Mutating a minibinder against a Nocardiopsis DUF6247 family protein

The starting design was an 81-residue helical minibinder that rested its third and fourth helices against a DUF6247 family protein from Nocardiopsis. All structures and binding effects here are computed predictions and may be mistaken.

Target sequence: MPADTPIIPQPEATPEALREAVSVLAPERLGEFQRELSRAEADQRASPGMQPLRVFSAKWSQFAALHRFPERSERMRSLEASLATEADPAKSREAIRAISDLLAEVDAEITFGARSARPNAH

Starting binder: MNFEEMTEEELLALSDEEFAEVAREMIRELREEGDEEDLELLQKLFRQWLRAIQVGFRQGAERVKRYMAKLIRIILDERRQ

Co-folded model of the target and the binder:
Amino acid sequence: MPADTPIIPQPEATPEALREAVSVLAPERLGEFQRELSRAEADQRASPGMQPLRVFSAKWSQFAALHRFPERSERMRSLEASLATEADPAKSREAIRAISDLLAEVDAEITFGARSARPNAH
Amino acid sequence: MNFEEMTEEELLALSDEEFAEVAREMIRELREEGDEEDLELLQKLFRQWLRAIQVGFRQGAERVKRYMAKLIRIILDERRQ
């Protein structure tokens, strides 16, 4: 197989699409997902200006972007672990740069995924 | 703000506004020194941090803040040599 192949496309940032993604990528986390969604819905009702549903969606969209590529999520974990114990400044810079690049890929996919989910996007 | 003697933990304890001020001052200094690699990396991290704050993703913002604080300490520690 050439480059890393995603398990699913990047989901839309809606509770329904994110739930489907979590059910495929990490079904053991569906309980956590549902509790956080219920909490965000209650908080949104109590304090609408805080935008807790937006926060919920941002978290789970990043989760999906990281975990839909199994090698990506492993690489992120490995980089963070090495950075926690690395004493060499040059190696620390390399790890930070690699993490930043990976997060940029994630951010691009969250935006692109929203456009790709629309039929006949402009 | 005088951040040169702050530990990583002290940098992480700063408010969003205070930490942004530190990042901007570090970027200004790196630009004046011509340190293109650290400048590019810190600027990229700063944009990523600001984006996480903008969307309200607190956990993501704190993650990037840790990377920024570590990079800032590395740069500042090297200046003492």
């Amino acid at each position: 197989m050439p480059a890393d192949t995603p398990i699913i496309p990047q989901p839309e940032a809606t509770p329904e699409a994110l739930r489907e993604a979590v059910s495929v990528l990490a079904p053991e986390r569906l309980g956590e997902f549902q509790r956080e969604l219920s909490r965000a819905e209650a908080d949104q009702r109590a304090s609408p200006g805080m935008q807790p549903l937006r926060v919920f969606s941002a978290k789970w969209s990043q989760f999906a972007a990281l975990h839909r590529f199994p090698e990506r999520s492993e690489r992120m974990r490995s980089l963070e672990a090495s950075l926690a114990t690395e004493a060499d400044p040059a190696k620390s810079r390399e790890a930070i740069r690699a993490i930043s690049d990976l997060l940029a890929e994630v951010d691009a996919e969250i935006t692109f995924g929203a456009r790709s989910a629309r039929p006949n996007a402009h | 703000m005088n951040f040169e003697e702050m530990t990583e933990e002290e940098l992480l304890a700063l408010s969003d506004e205070e930490f942004a001020e530190v990042a901007r001052e570090m970027i200004r200094e790196l630009r004046e020194e011509g340190d293109e690699e650290d400048l590019e990396l810190l600027q990229k991290l700063f944009r990523q941090w600001l984006r996480a704050i903008q969307v309200g993703f607190r956990q993501g913002a704190e993650r990037v803040k840790r990377y920024m604080a570590k990079l800032i300490r590395i740069i500042l520690d090297e200046r003492r040599q």

On the binder's third helix, Leu41 and Leu45 covered target Ile96, Gln48 hydrogen-bonded to target Ser100, and Asp38 and Lys44 formed salt bridges with target Arg93 and Asp101. Phe57, in the following loop, lay against target Ala58, Lys59 and Gln62. On the fourth helix, Arg63 and Tyr67 engaged target Glu80, Lys70 lay across target Leu83 and Ile96, and Glu78 paired with target Arg93. Each variant was compared with the parent sequence, meaning the best design up to that point.

Probably, p.Glu37Trp + p.Leu41Trp left the binder holding the target far less tightly. Both tryptophans leaned on target Arg97, but position 41 gave up target Ile96, and binder Lys44 and Gln48 lost their packing against target Ser100. Together, the large rings may have kept the third helix from settling.

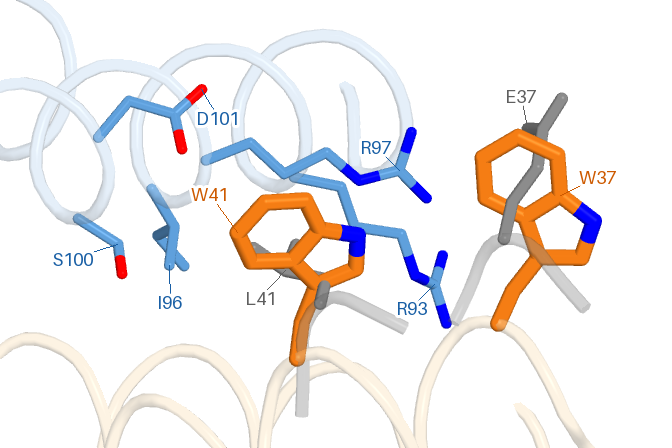
Mutations p.Glu37Trp + p.Leu41Trp near target Ile96, Arg97 and Ser100, with old side chains gray, new ones orange and target residues blue. Only one of the repeated predictions is pictured each time, with dashes for its possible hydrogen bonds; some don't hold up in repeat predictions, and the text doesn't count them.

The p.Leu41Val + p.Glu78Gln variant was likely to bind about as well as the parent sequence. Valine still reached target Ile96 and Arg97, and glutamine replaced the salt bridge to target Arg93 with a hydrogen bond. Both preserved their partners, which may explain the tolerance.

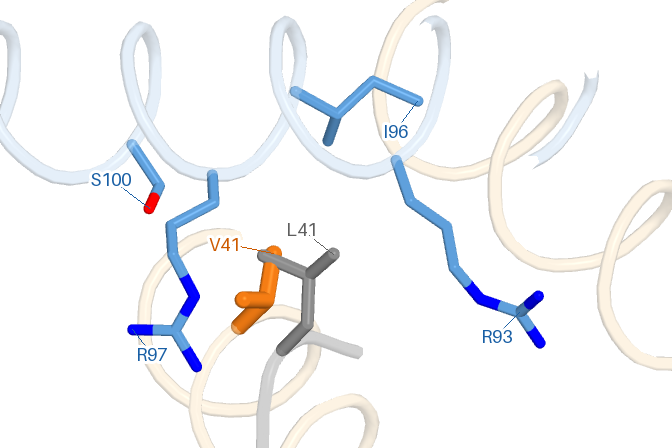
Mutation p.Leu41Val near target Ile96 and Arg97.

Variant p.Lys44Asn + p.Arg63Leu showed a loss in predicted affinity. The salt bridges to target Asp101 and Glu80 both disappeared, and the shorter, uncharged replacements only grazed the surface. Losing charge pairing was a plausible cause, though the cost could not be divided between the mutations.

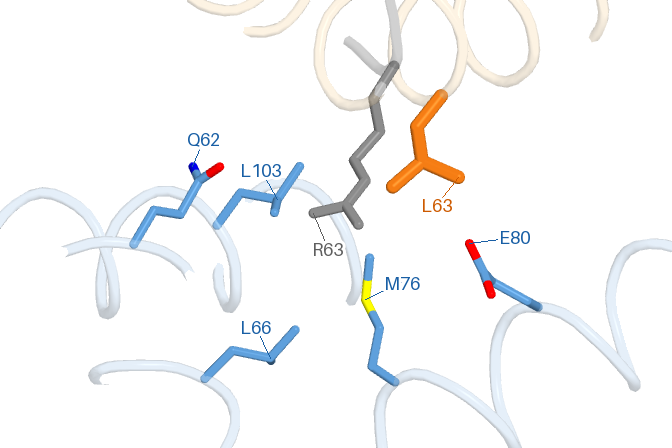
Mutation p.Arg63Leu near target Met76 and Glu80.

In the prediction, p.Leu41Phe + p.Lys70Pro left binding much weaker. Phenylalanine kept leucine's partners, but proline no longer reached target Leu83, and binder Lys44, Leu45 and Gln48 all lost interactions. Proline cannot donate a backbone hydrogen bond and may have distorted the fourth helix, although it was not tested alone.

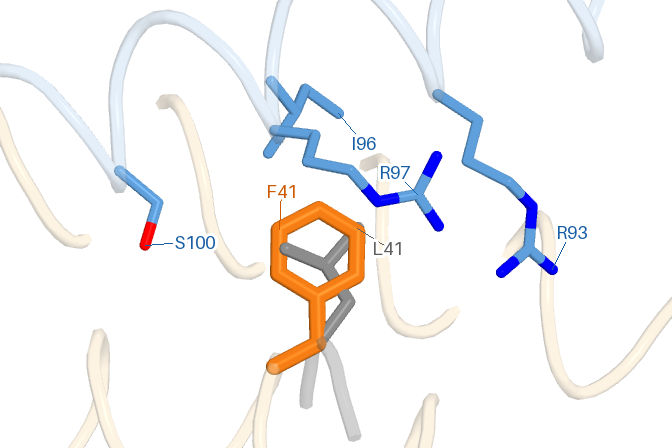
Mutation p.Leu41Phe near target Ile96 and Arg97.

The p.Gln54Arg variant was expected to match the parent sequence in affinity. The binder's glutamine had only brushed the target's own Arg54, and the new arginine found no lasting partner, so little was apparently at stake.

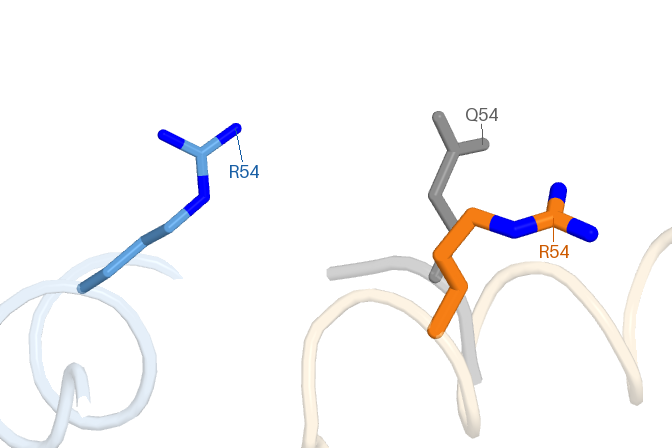
Mutation p.Gln54Arg beside the target's Arg54.

For p.Leu41Tyr + p.Lys44Glu, the computed affinity was essentially unchanged. Tyrosine left target Ile96 but hydrogen-bonded to target Arg97, while glutamate lost the salt bridge to target Asp101. New packing of binder Gln48 and Tyr67 against target Leu103 may have compensated. Thus an aromatic ring at 41 could be tolerated, as could losing the positive charge at 44.

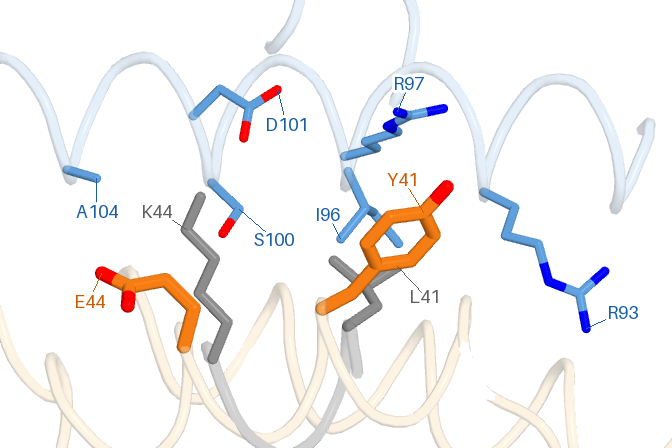
Mutations p.Leu41Tyr + p.Lys44Glu near target Ile96, Arg97 and Asp101.

Probably, p.Ala52Tyr made the binder grip the target more tightly. Alanine, on the third helix, had made no sustained contact. Tyrosine reached across, hydrogen-bonding to target Gln62 and Asp107 and resting against Asp107 and Phe112. A ring with a hydroxyl tip seemed well suited to this mixed aromatic and polar patch. This variant became the parent sequence.

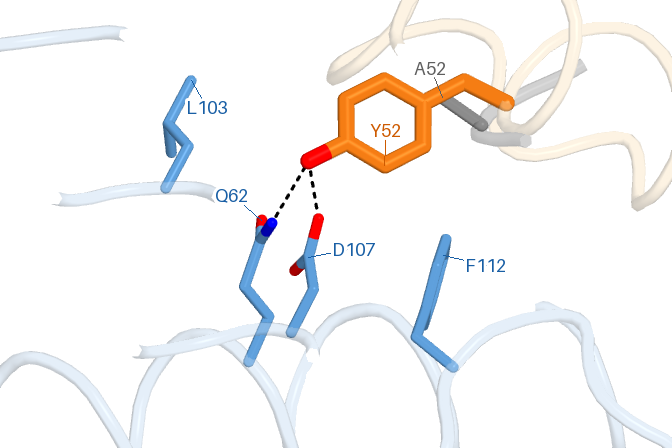
Mutation p.Ala52Tyr among target Gln62, Asp107 and Phe112.

The p.Arg51Ala + p.Ile74Leu variant was likely to bind about as well as its parent. Alanine gave up the arginine's contact with target Phe112, while leucine covered target Pro89 as isoleucine had. Binder Arg51 therefore looked dispensable.

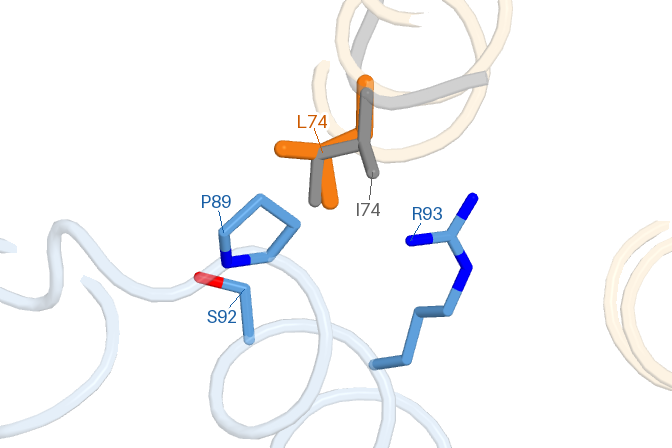
Mutation p.Ile74Leu near target Pro89.

Variant p.Leu39Ala + p.Phe57Met brought a gain in predicted affinity. Neither side chain at 39 had a stable hold on the target. Methionine kept phenylalanine's contacts with target Gln62 and Phe112 and exchanged Lys59 for Ala58. Its flexible, nonpolar chain may have fitted better, but an indirect effect of Ala39 could not be excluded. Both mutations joined Tyr52 in the parent sequence.

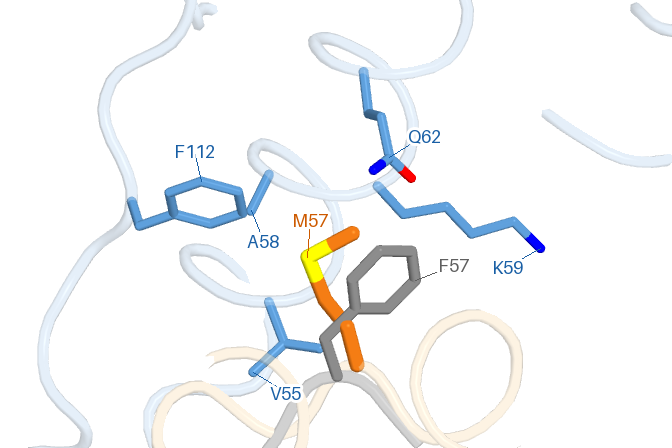
Mutation p.Phe57Met near target Ala58, Lys59, Gln62 and Phe112.

By prediction, p.Met57Asn loosened binding. Asparagine hydrogen-bonded to target Gln62 but abandoned Ala58 and Phe112, and binder Tyr52 also lost Phe112. The polar bond apparently did not repay the lost nonpolar contact.

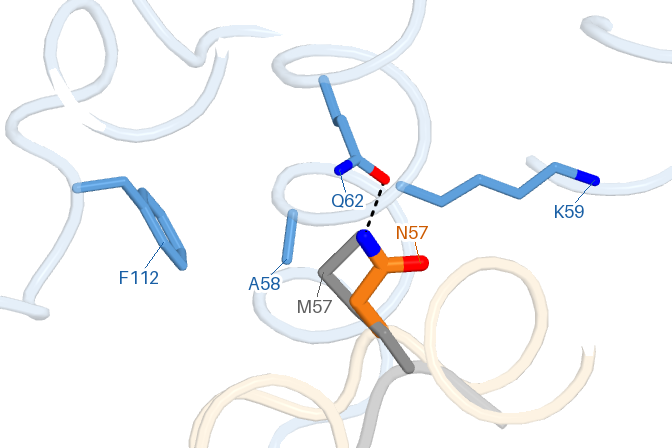
Mutation p.Met57Asn near target Ala58, Gln62 and Phe112.

The p.Tyr52Phe + p.Ile75Phe variant was expected to bind less avidly than the parent sequence. Without the hydroxyl, position 52 lost its hydrogen bonds and its packing against target Asp107 and Phe112, and simply lay against Gln62. Binder Phe75 gained contact with target Arg93, and binder Arg51 moved from Phe112 to a salt bridge with Asp107. The missing hydroxyl was a reasonable suspect, though Phe75 may have contributed.

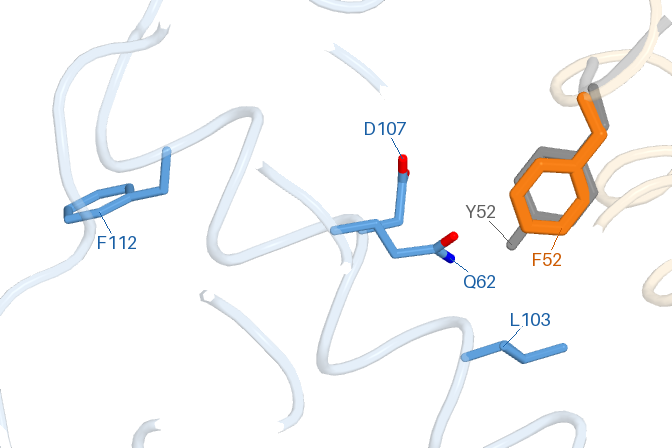
Mutation p.Tyr52Phe near target Gln62, Asp107 and Phe112.

Variant p.Gln54Arg + p.Leu71Phe gave no real change in modelled affinity. Arginine again lacked a partner. Phenylalanine, on the fourth helix, settled against target Arg93 and Ile96, which leucine had only skimmed. The contacts did not explain why this brought no benefit.

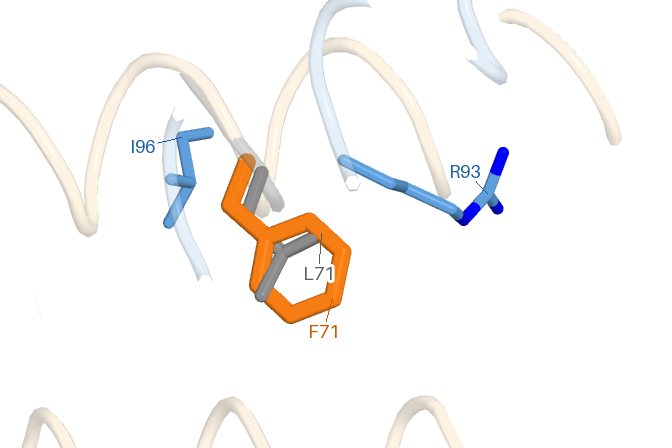
Mutation p.Leu71Phe near target Arg93 and Ile96.

Probably, p.Met57Gln left the binder attached less tightly. Glutamine, close to methionine in size, touched target Ala58 and Lys59 and hydrogen-bonded to Gln62, yet lost Phe112. Taken with the asparagine result, this suggested that polarity mattered here, beyond length alone.

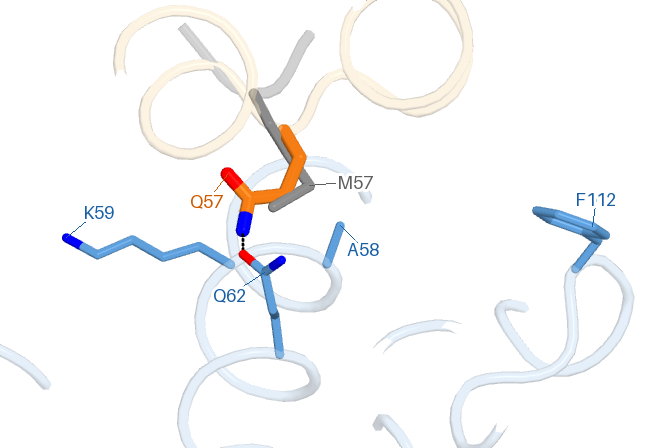
Mutation p.Met57Gln near target Ala58, Lys59, Gln62 and Phe112.

The p.Ile53Val + p.Gln54Arg variant was likely to bind much as the parent sequence did. Position 53 had no persistent target contact before or after, and position 54 merely traded a glancing touch on target Arg115 for one on Pro119. Both seemed peripheral to the interface.

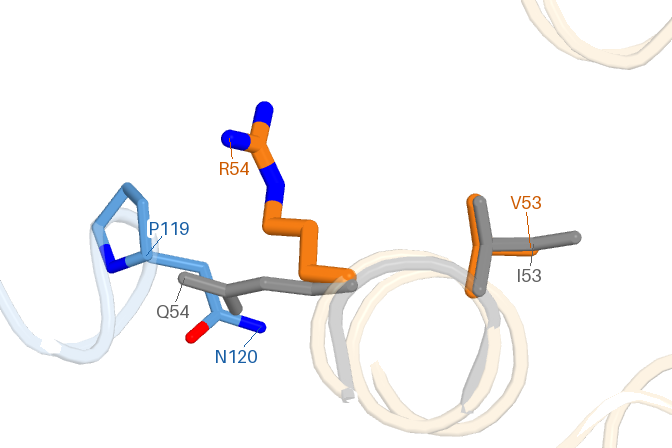
Mutations p.Ile53Val + p.Gln54Arg with target Pro119 and Asn120.

For p.Arg51Asn + p.Met57Trp, predicted affinity stayed about level. Asparagine at 51 let go of target Phe112, but tryptophan at 57 retained Phe112 and Gln62 while reaching target Val55 and Lys59. The loop position evidently had room for a large, mostly nonpolar side chain.

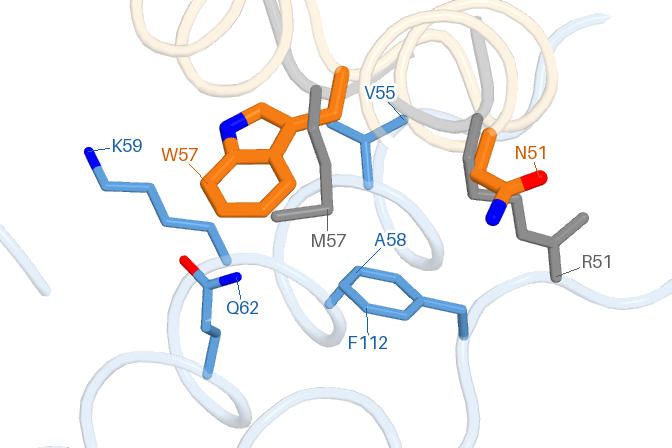
Mutations p.Arg51Asn + p.Met57Trp near target Val55, Lys59, Gln62 and Phe112.

In the models, p.Tyr52Phe + p.Val55Met weakened binding. Phenylalanine again lost tyrosine's hydrogen bonds and lay against target Gln62 and Leu103. The methionine replacing binder Val55 left target Phe112, as did binder Arg51, Phe52 and Met57. This second loss with Phe52 supported a role for the hydroxyl, without isolating it.

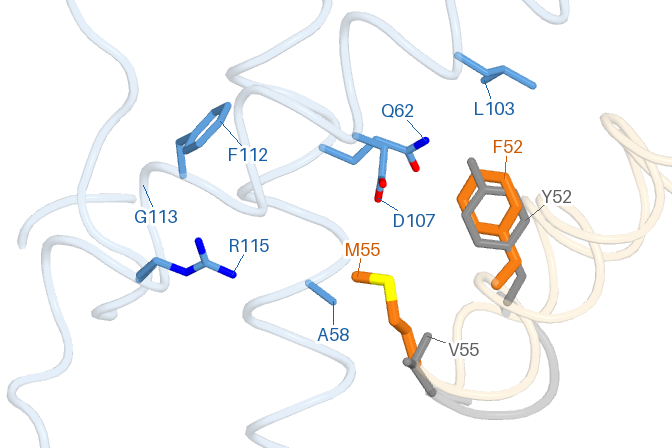
Mutations p.Tyr52Phe + p.Val55Met near target Gln62, Leu103, Asp107 and Phe112.

The best design overall was therefore p.Leu39Ala + p.Ala52Tyr + p.Phe57Met. It was predicted to bind far better than the starting design, and its interface was modelled with confidence.

Final binder: MNFEEMTEEELLALSDEEFAEVAREMIRELREEGDEEDAELLQKLFRQWLRYIQVGMRQGAERVKRYMAKLIRIILDERRQ

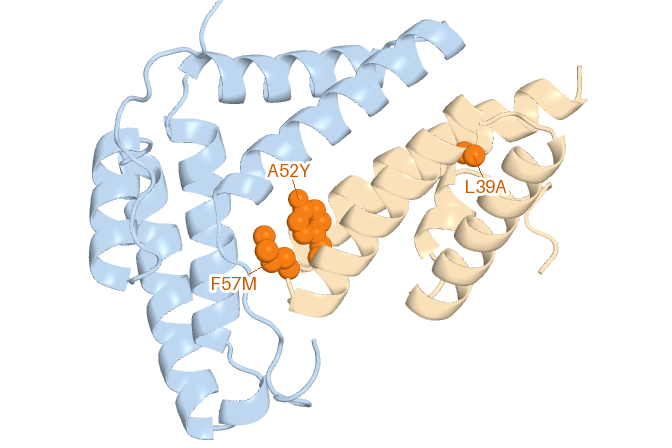
The whole final complex, with the target pale blue, the binder pale orange and side chains that differ from the start as orange spheres.

Above all, the predictions favored engaging the target patch formed by Gln62, Asp107 and Phe112. That meant tyrosine at binder position 52, supplying both a ring and hydrogen bonds, and a sizeable nonpolar side chain at 57, such as methionine or tryptophan, with binder Val55 alongside. Every variant in which position 52 or 57 lost target Phe112 had lower predicted affinity.

Elsewhere, the favored design kept binder Leu41 and Leu45 over target Ile96, Gln48 bonded to target Ser100, and Arg63 and Tyr67 at target Glu80. Binder positions 51, 53 and 54 were tolerant, and 74 and 78 accepted similar side chains. The predictions argued against a polar amide at 57 and, less directly because the mutations came in pairs, against phenylalanine at 52, proline at 70, tryptophans at both 37 and 41, and removing the charges at 44 and 63 together.